# Designing a nanobody against MORN repeat-containing protein 2

The target, MORN repeat-containing protein 2: MNCVFQLFLLFSTEGECSRLASGVIMRSGTGKHTSENGIVYTGEWHEDKMHGTGTLQLPSGALYEGEFKDNMYHGTGTYTFPDGSTYKGHFHKNRLEGEGAFTNMQGLVWTGEFHGKAALGLKMQHNI

The starting nanobody, numbered sequentially along its chain: QVKLEESGGGLVQAGGSLRLSCAASERTSNILEAAWFRQAPGAEREFVAVISWSGGNTYYADSVKGRFTISRDNAKVTVYLQMNNLKREDTAVYFCAVEVFEGSGGSFSLDDYWGQGTQVTVSS

Predicted starting complex, target first:
């Protein structure tokens, strides 16, 4: 089933939904959510969590495109920093982990094994 | 390894202003982002503000938007937080952090480094 919800321009959600046995309706399947703080997610959902392939646009100008699991960057993706530099590679629970490439604003590329966190602004749990 | 030192905290009356500073004590050329976090007594550490190092793009927690301004001075490797119209709920230890691109020889990381924190106390 599909849902459309908008609360006085504070946030909006539209896309596919499912109903649990309890009667609770959750986002599930493909959809778009715009949060009050300006975060925009477009992609797949599982039980109100970003899960599968999607795009997360942050108000800072940062952008993530790729795989999600349980509201976290997970699997293969590309993280674009607000200054335009990028990391393309693997993520695990919002952390960079595995083979990838970092490209700075001048176009210089570092390829190899990456470790660490994606961004300071994403270290908090998002309410999405 | 980057070391960060915060300063500028203290006691201030509600409605007042403070300016926090966070200086990197060692040279680094690869800061990507800088941020402020805070921790009130009995609470978890929460995000306050972030700034991209090269582009100067900013993002704020809703609770401080319009009252706080993050900035940085690339030459001094220093991050600032201007706090205006302070409220009692702003009382916390404030921590600065930076995210740094590091590595060589095919092994790289995006690591965060944290200061020790500076106390801000807002009185009625």
């Amino acid at each position: 089933m599909n849902c459309v919800f908008q609360l006085f321009l504070l946030f909006s959600t539209e896309g596919e939904c499912s109903r649990l046995a309890s009667g609770v309706i959750m986002r599930s399947g493909t959809g778009k959510h715009t949060s009050e703080n300006g975060i925009v997610y477009t992609g797949e959902w599982h039980e109100d969590k970003m899960h599968g392939t999607g795009t997360l646009q942050l108000p800072s100008g940062a952008l993530y495109e790729g795989e999600f699991k349980d509201n976290m960057y997970h699997g293969t993706g590309t993280y674009t920093f607000p200054d335009g530099s990028t990391y393309k590679g693997h993520f695990h629970k919002n952390r960079l982990e595995g083979e990838g490439a970092f490209t700075n604003m001048q176009g210089l590329v570092w390829t190899g094994e990456f470790h660490g966190k994606a961004a300071l602004g994403l270290k908090m749990q998002h309410n999405i | 390894q980057v070391k960060l030192e915060e300063s500028g905290g203290g006691l201030v009356q509600a409605g007042g202003s403070l300016r926090l500073s966070c200086a990197a004590s060692e040279r680094t050329s690869n800061i990507l982002e800088a941020a402020w976090f805070r921790q009130a007594p009995g609470a978890e550490r929460e995000f306050v503000a972030v700034i991209s190092w090269s582009g100067g793009n900013t993002y704020y927690a809703d609770s401080v938007k319009g009252r706080f301004t993050i900035s940085r001075d690339n030459a001094k490797v220093t991050v600032y937080l201007q706090m205006n119209n302070l409220k009692r709920e702003d009382t916390a230890v404030y921590f600065c952090a930076v995210e740094v691109f590091e590595g060589s020889g095919g092994s790289f990381s995006l690591d965060d480094y944290w200061g020790q924190g500076t106390q801000v106390t807002v009185s009625s």

All structures and binding outcomes here come from computation, and none has been measured.

## CDR3 and the target's aromatic surface

For the F101L/S109Y variant, we'd expect weaker binding than the starting design's. In the binder's CDR3, F101 lies against target F102, W110 and F114, and S109 against target H115. The variant has no reliable modelled pose, so either the lost ring or the added bulk could be responsible. Neither substitution is kept.

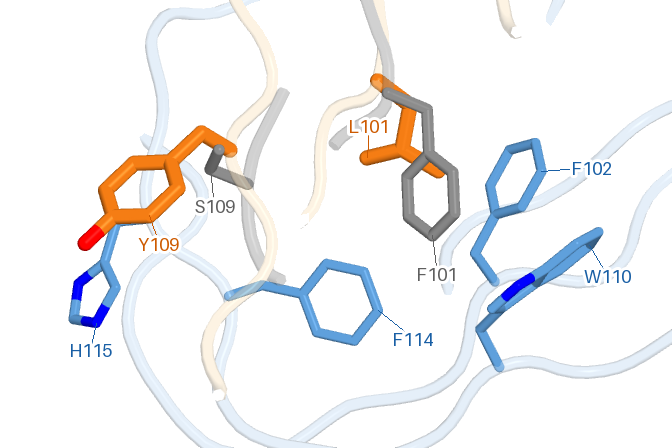
F101L/S109Y near target F102, W110, F114 and H115, with old side chains gray, new ones orange and target residues blue. Only one of the repeated predictions is pictured each time, with dashes for its possible hydrogen bonds; the text goes by what most predictions agree on, which may be fewer bonds.

Should the binder carry S107T/L110I, its affinity is predicted to rise. Binder position 107 only grazes target E113 and H115, before and after. I110 keeps leucine's contacts with target F81 and L96 and also reaches F102, though a backbone hydrogen bond to K117 drops out. The branched isoleucine may fit this hydrophobic patch better, but the substitutions are not separated. This becomes the working design.

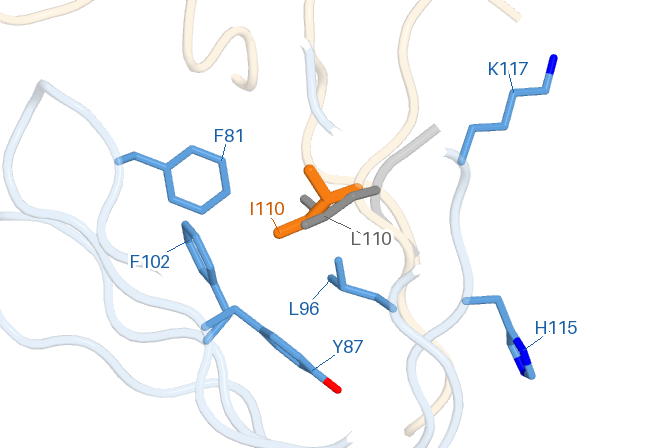
L110I among target F81, L96, F102, H115 and K117.

Once F101S is introduced, the binder is predicted to bind far more weakly, and no dependable pose emerges. A small, polar serine presumably cannot cover target F102, W110 and F114 as the phenyl ring does. F101 stays.

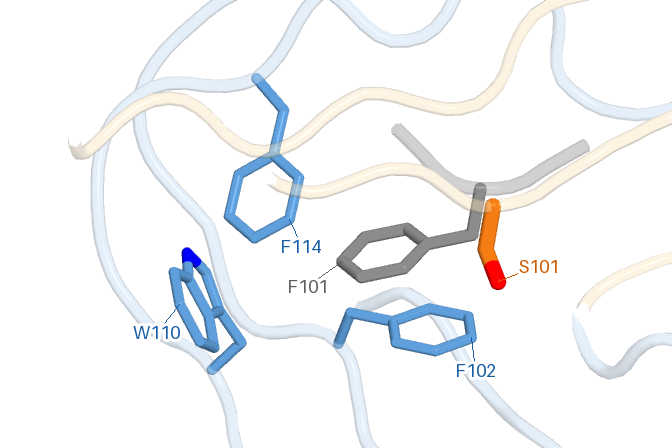
F101S beside target F102, W110 and F114.

With L32I/F101Y, the modelled binder appears to bind much less tightly. L32, in CDR1, normally rests on target F81 and F102, sharing the latter with binder F101. Both substitutions are conservative, but a shifted branch or a hydroxyl in nonpolar surroundings may spoil the fit. With no trustworthy pose to inspect, we cannot say which, and both are dropped.

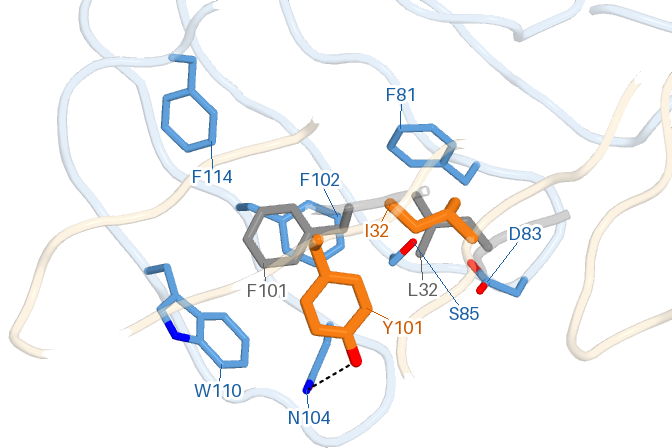
L32I/F101Y with target F81, F102, W110 and F114.

Under F101Y/F108A, predicted binding is far worse, again without a settled pose. Binder F108 lies along target W110, T111, G112 and F114, a surface alanine is too short to cover. The hydroxyl at 101 may also contribute, and the binder keeps both phenylalanines.

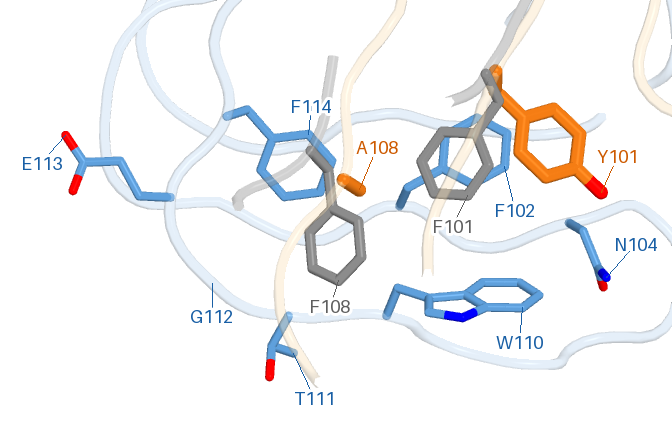
F101Y/F108A beside target F102 and the W110 to F114 stretch.

## CDR2 and the target's strand edge

After Y59F/T107L, the binder should show about the same affinity as the working design. In CDR2, F59 meets target P59 and S60 just as tyrosine does, suggesting that the hydroxyl is dispensable. L107 now leans on target E113, without evident benefit. The pair is not adopted.

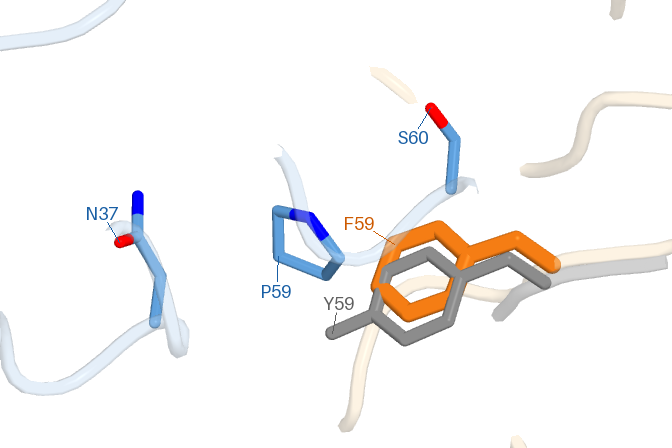
Y59F near target N37, P59 and S60.

For the G106R variant, we'd expect stronger binding than the working design's. Binder G106 offers only a backbone hydrogen bond to target E113. Arginine keeps it, lies against target G112 and forms a salt bridge with target E99. That long reach to an acid probably explains the gain, despite lost contacts elsewhere with target L120 and K123. R106 joins the working design.

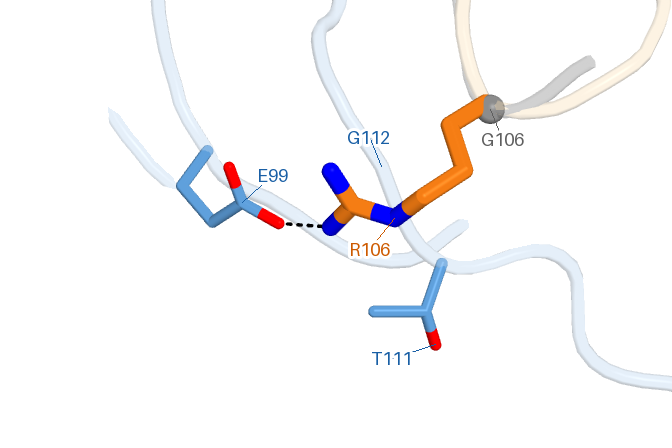
G106R with target E99, T111 and G112.

Should the binder carry F108I, its affinity is expected to fall. Isoleucine preserves the backbone hydrogen bonds to target E113 and H115 and still touches W110, T111 and F114, but loses G112. A flat ring likely covers this strand better than a shorter, branched side chain, so F108 remains.

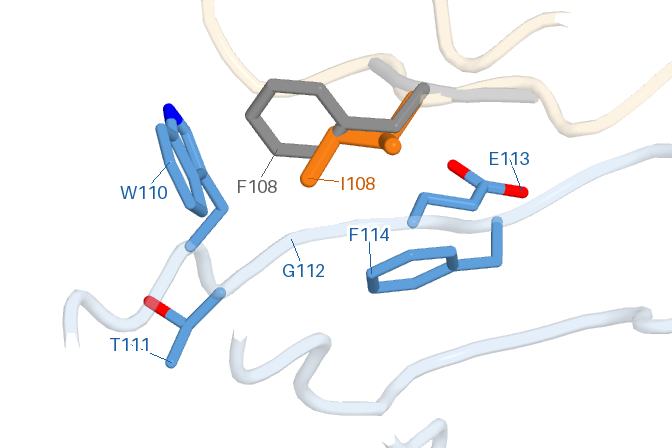
F108I along target W110, T111, G112, E113 and F114.

## CDR3 between the target's strands and loop

Once E99R/R106G is introduced, the model gives a weaker binder. At binder position 99, arginine keeps glutamate's contacts with target F81 and A119, adding L120 and a hydrogen bond to the A118 backbone. Glycine at 106, however, gives up the salt bridge to target E99, and binder L32, S54 and Y59 also lose contacts. Undoing G106R plausibly accounts for some of the loss, leaving R99's own effect unclear. Neither is retained.

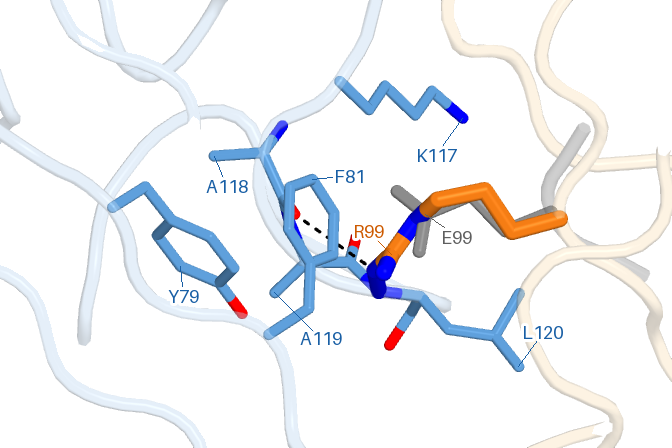
E99R beside target F81, A118, A119 and L120.

With D111A, the binder appears in the model to bind about as tightly. Binder D111 only brushes target G116 and K117, and alanine makes no lasting contact. The acid seems to contribute little, and the working design is unchanged.

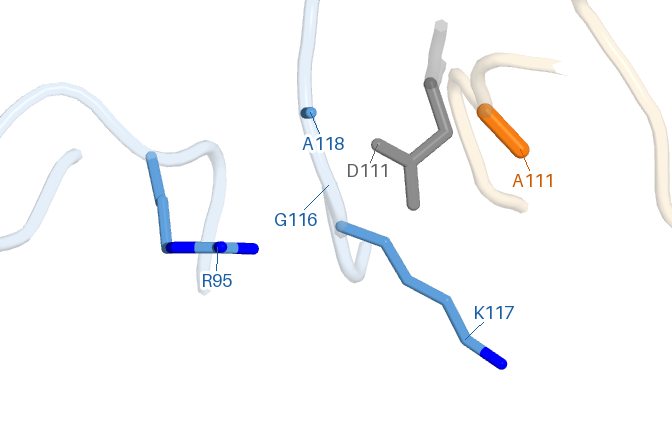
D111A near target G116 and K117.

Under R106N/F108L/I110V, computed binding is much worse, and the pose is unresolved. Asparagine lacks the charge to pair with target E99, leucine removes the ring beside W110 and F114, and valine offers less surface to F81 and L96. These costs may add up, but cannot be apportioned. All are discarded.

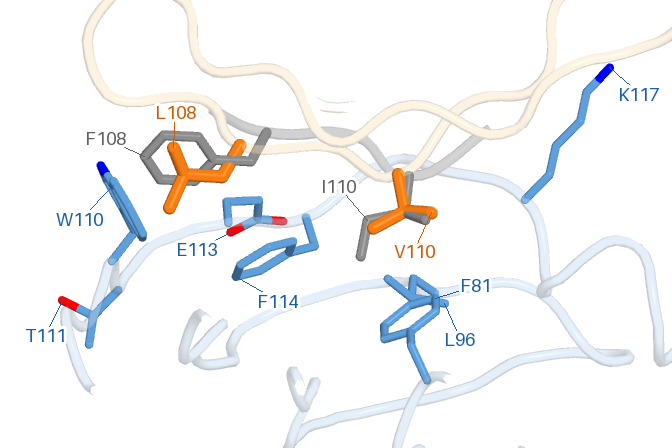
F108L/I110V with target F81, L96, W110 and F114.

After F101L/R106K, we predict a loss in affinity relative to the working design. L101 still touches target F102 and W110 but misses F114, and binder I110 loses target F81. K106 keeps the backbone bond to target E113, yet neither pairs with E99 nor lies on G112, suggesting that positive charge alone does not reproduce arginine's fit. Either substitution could be costly, and neither is kept.

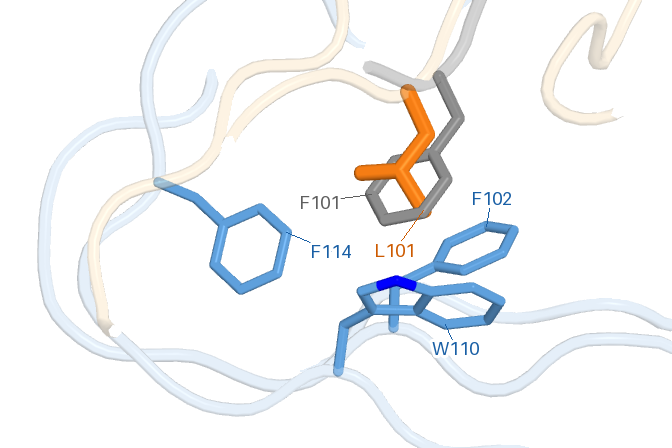
F101L against target F102, W110 and F114.

For the R106G/I110L/D112E variant, we'd expect far weaker binding. It restores the starting residues at 106 and 110 and lengthens binder D112, which in the working design touches target L120 and pairs with K123. Losing the arginine is a likely factor, but no credible pose is available to judge the others. The variant is set aside.

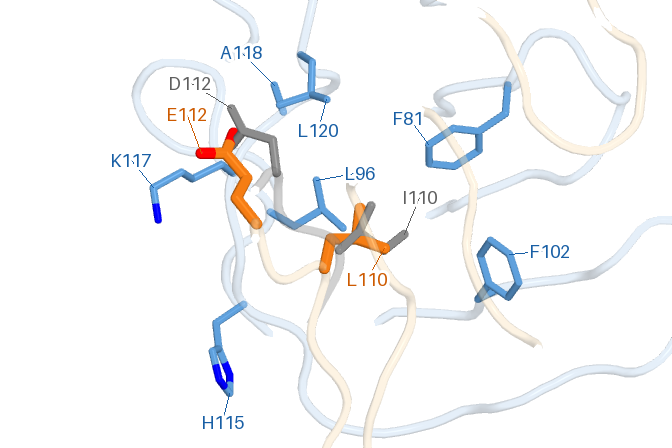
I110L/D112E with target F81, L96, K117 and L120.

Should the binder carry S54N/E99L/D112E, its predicted affinity rises sharply. In CDR2, N54 gives up serine's hydrogen bond to target D83 and only skims D83 and M105. Binder L99 trades contact with target F81 and a hydrogen bond to A119 for packing against A119 and L120. E112 shifts the salt bridge from target K123 to K117 and hydrogen-bonds to the G121 backbone, while binder R106 gains a bond to the target's T111 backbone.

Replacing an acid with leucine in hydrophobic surroundings is a plausible benefit, as is glutamate's longer reach. Still, D112E also appears in the previous variant, and nothing here isolates any substitution. All three enter the working design.

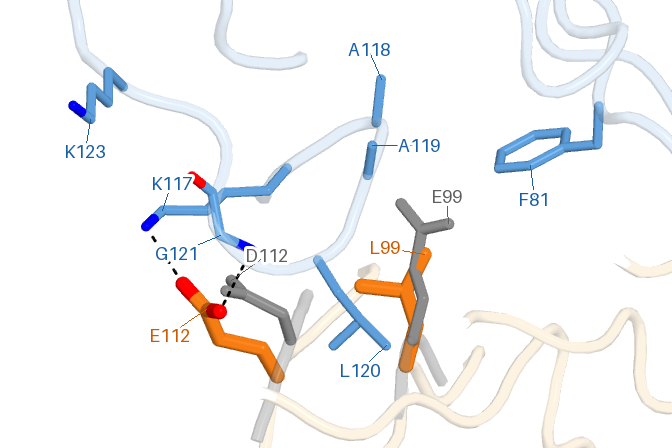
E99L/D112E with target F81, K117, A119, L120, G121 and K123.

## Contacts across the CDRs

Once F108Y is introduced, the binder is predicted to be neither tighter nor weaker. Tyrosine reproduces phenylalanine's packing on target W110, T111, G112 and F114 and its backbone bonds to E113 and H115. The ring seems to be what counts, and F108 stays.

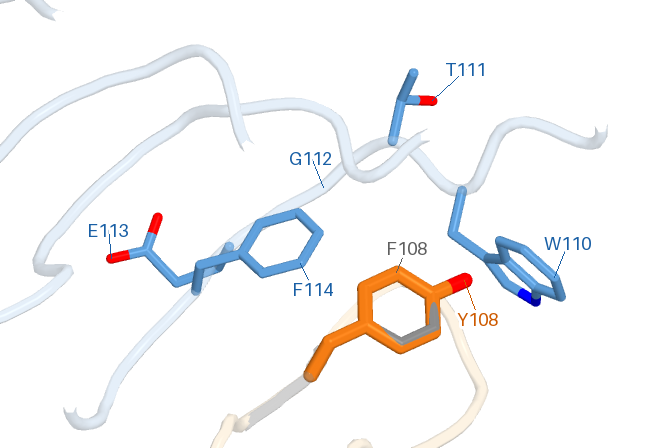
F108Y along target W110 to F114.

With A34N/N54V, the binder appears to bind far less tightly, in a different predicted pose. In CDR1, A34 lightly touches target L120, whereas N34 has no stable contact. V54 sits against target H115 and L120, having left D83 and M105. These contacts describe a repositioned binder without explaining why it moves, and the pair is dropped.

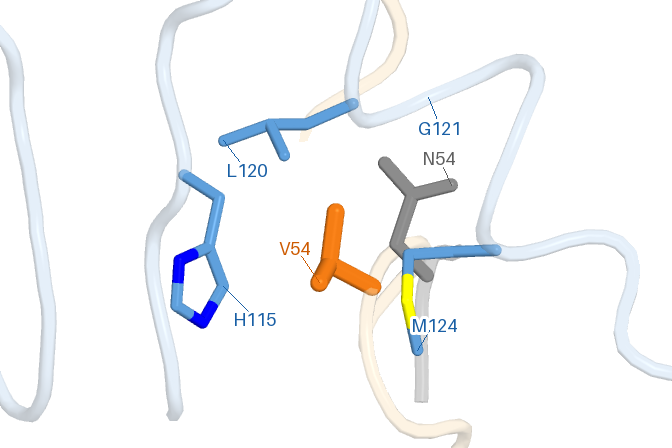
N54V near target H115 and L120, with the old binder laid onto the new pose.

Under A34I/N57L/F101G, modelled binding is far worse, with no convincing pose. Binder position 34 gains bulk near target L120, leucine cannot make N57's side-chain hydrogen bond to the target's P82 backbone, and glycine removes the ring at 101. The result with F101S suggests that losing the ring could suffice. None is carried forward.

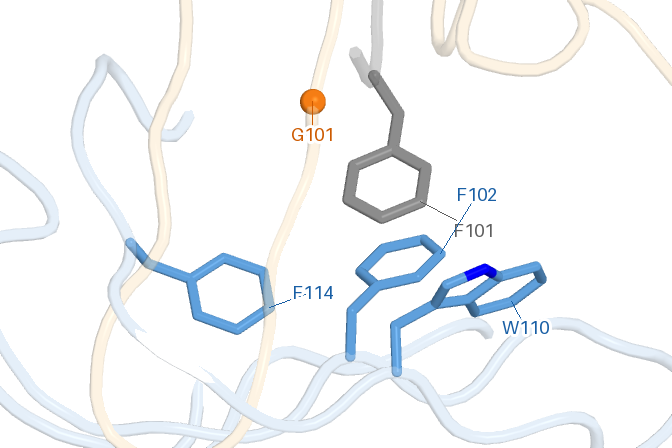
F101G beside target F102, W110 and F114, with the variant laid onto the earlier design's pose.

After E112S, the binder is expected to lose affinity relative to the working design. Serine makes only glancing contact with target K117 and L120, forfeiting the K117 salt bridge and the hydrogen bond to G121. Although binder L99 gains contact with target F81, this loop appears to need the longer, charged side chain. E112 is retained.

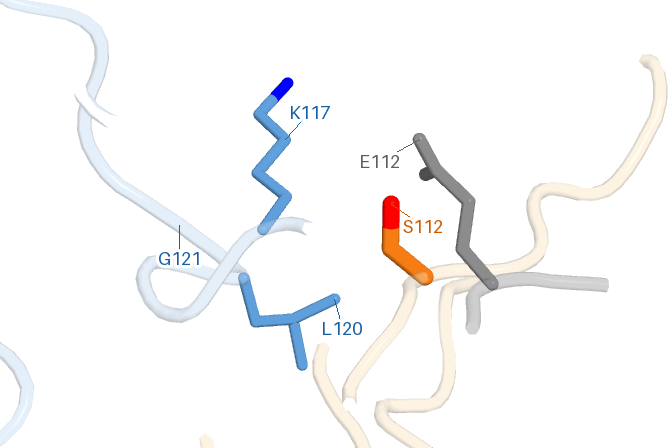
E112S near target K117, L120 and G121.

## The complete interface

The best design carries S54N/E99L/G106R/S107T/L110I/D112E and is predicted to bind far better than the start, with a confidently modelled interface.

Its sequence: QVKLEESGGGLVQAGGSLRLSCAASERTSNILEAAWFRQAPGAEREFVAVISWNGGNTYYADSVKGRFTISRDNAKVTVYLQMNNLKREDTAVYFCAVLVFEGSGRTFSIDEYWGQGTQVTVSS

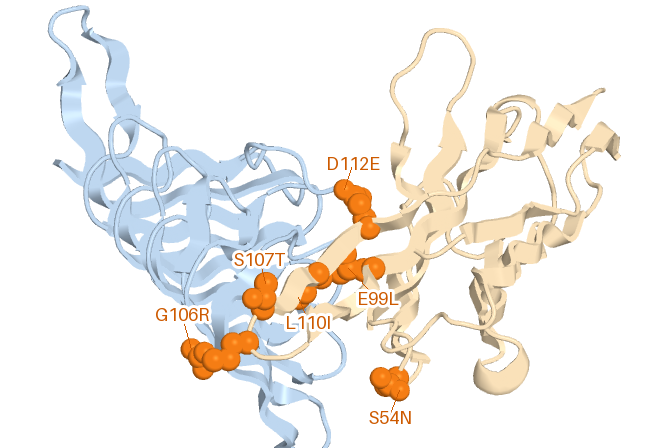
The final complex, with the target pale blue, the binder pale orange and side chains that differ from the start as orange spheres.

The predictions favor a binder whose CDR3 pairs its backbone with target E113, H115 and K117 while covering the nearby hydrophobic surface. That calls for phenylalanine at binder position 101, against target F102, W110 and F114, and phenylalanine or tyrosine at 108. Binder L32, L99 and I110 supply aliphatic contacts to target F81, L96, F102, A119 and L120, though none is tested alone.

Around this core, the predictions favor arginine at binder position 106 for target E99, and glutamate at 112 for target K117 and G121. Binder positions 59, 107 and 111 seem tolerant of the substitutions tried.

Avoid removing the rings at 101 and 108 or shortening the charged side chains at 106 and 112. Treat tyrosine at 101 and larger residues at 34 with caution too, since they appear only in combinations predicted to bind far worse.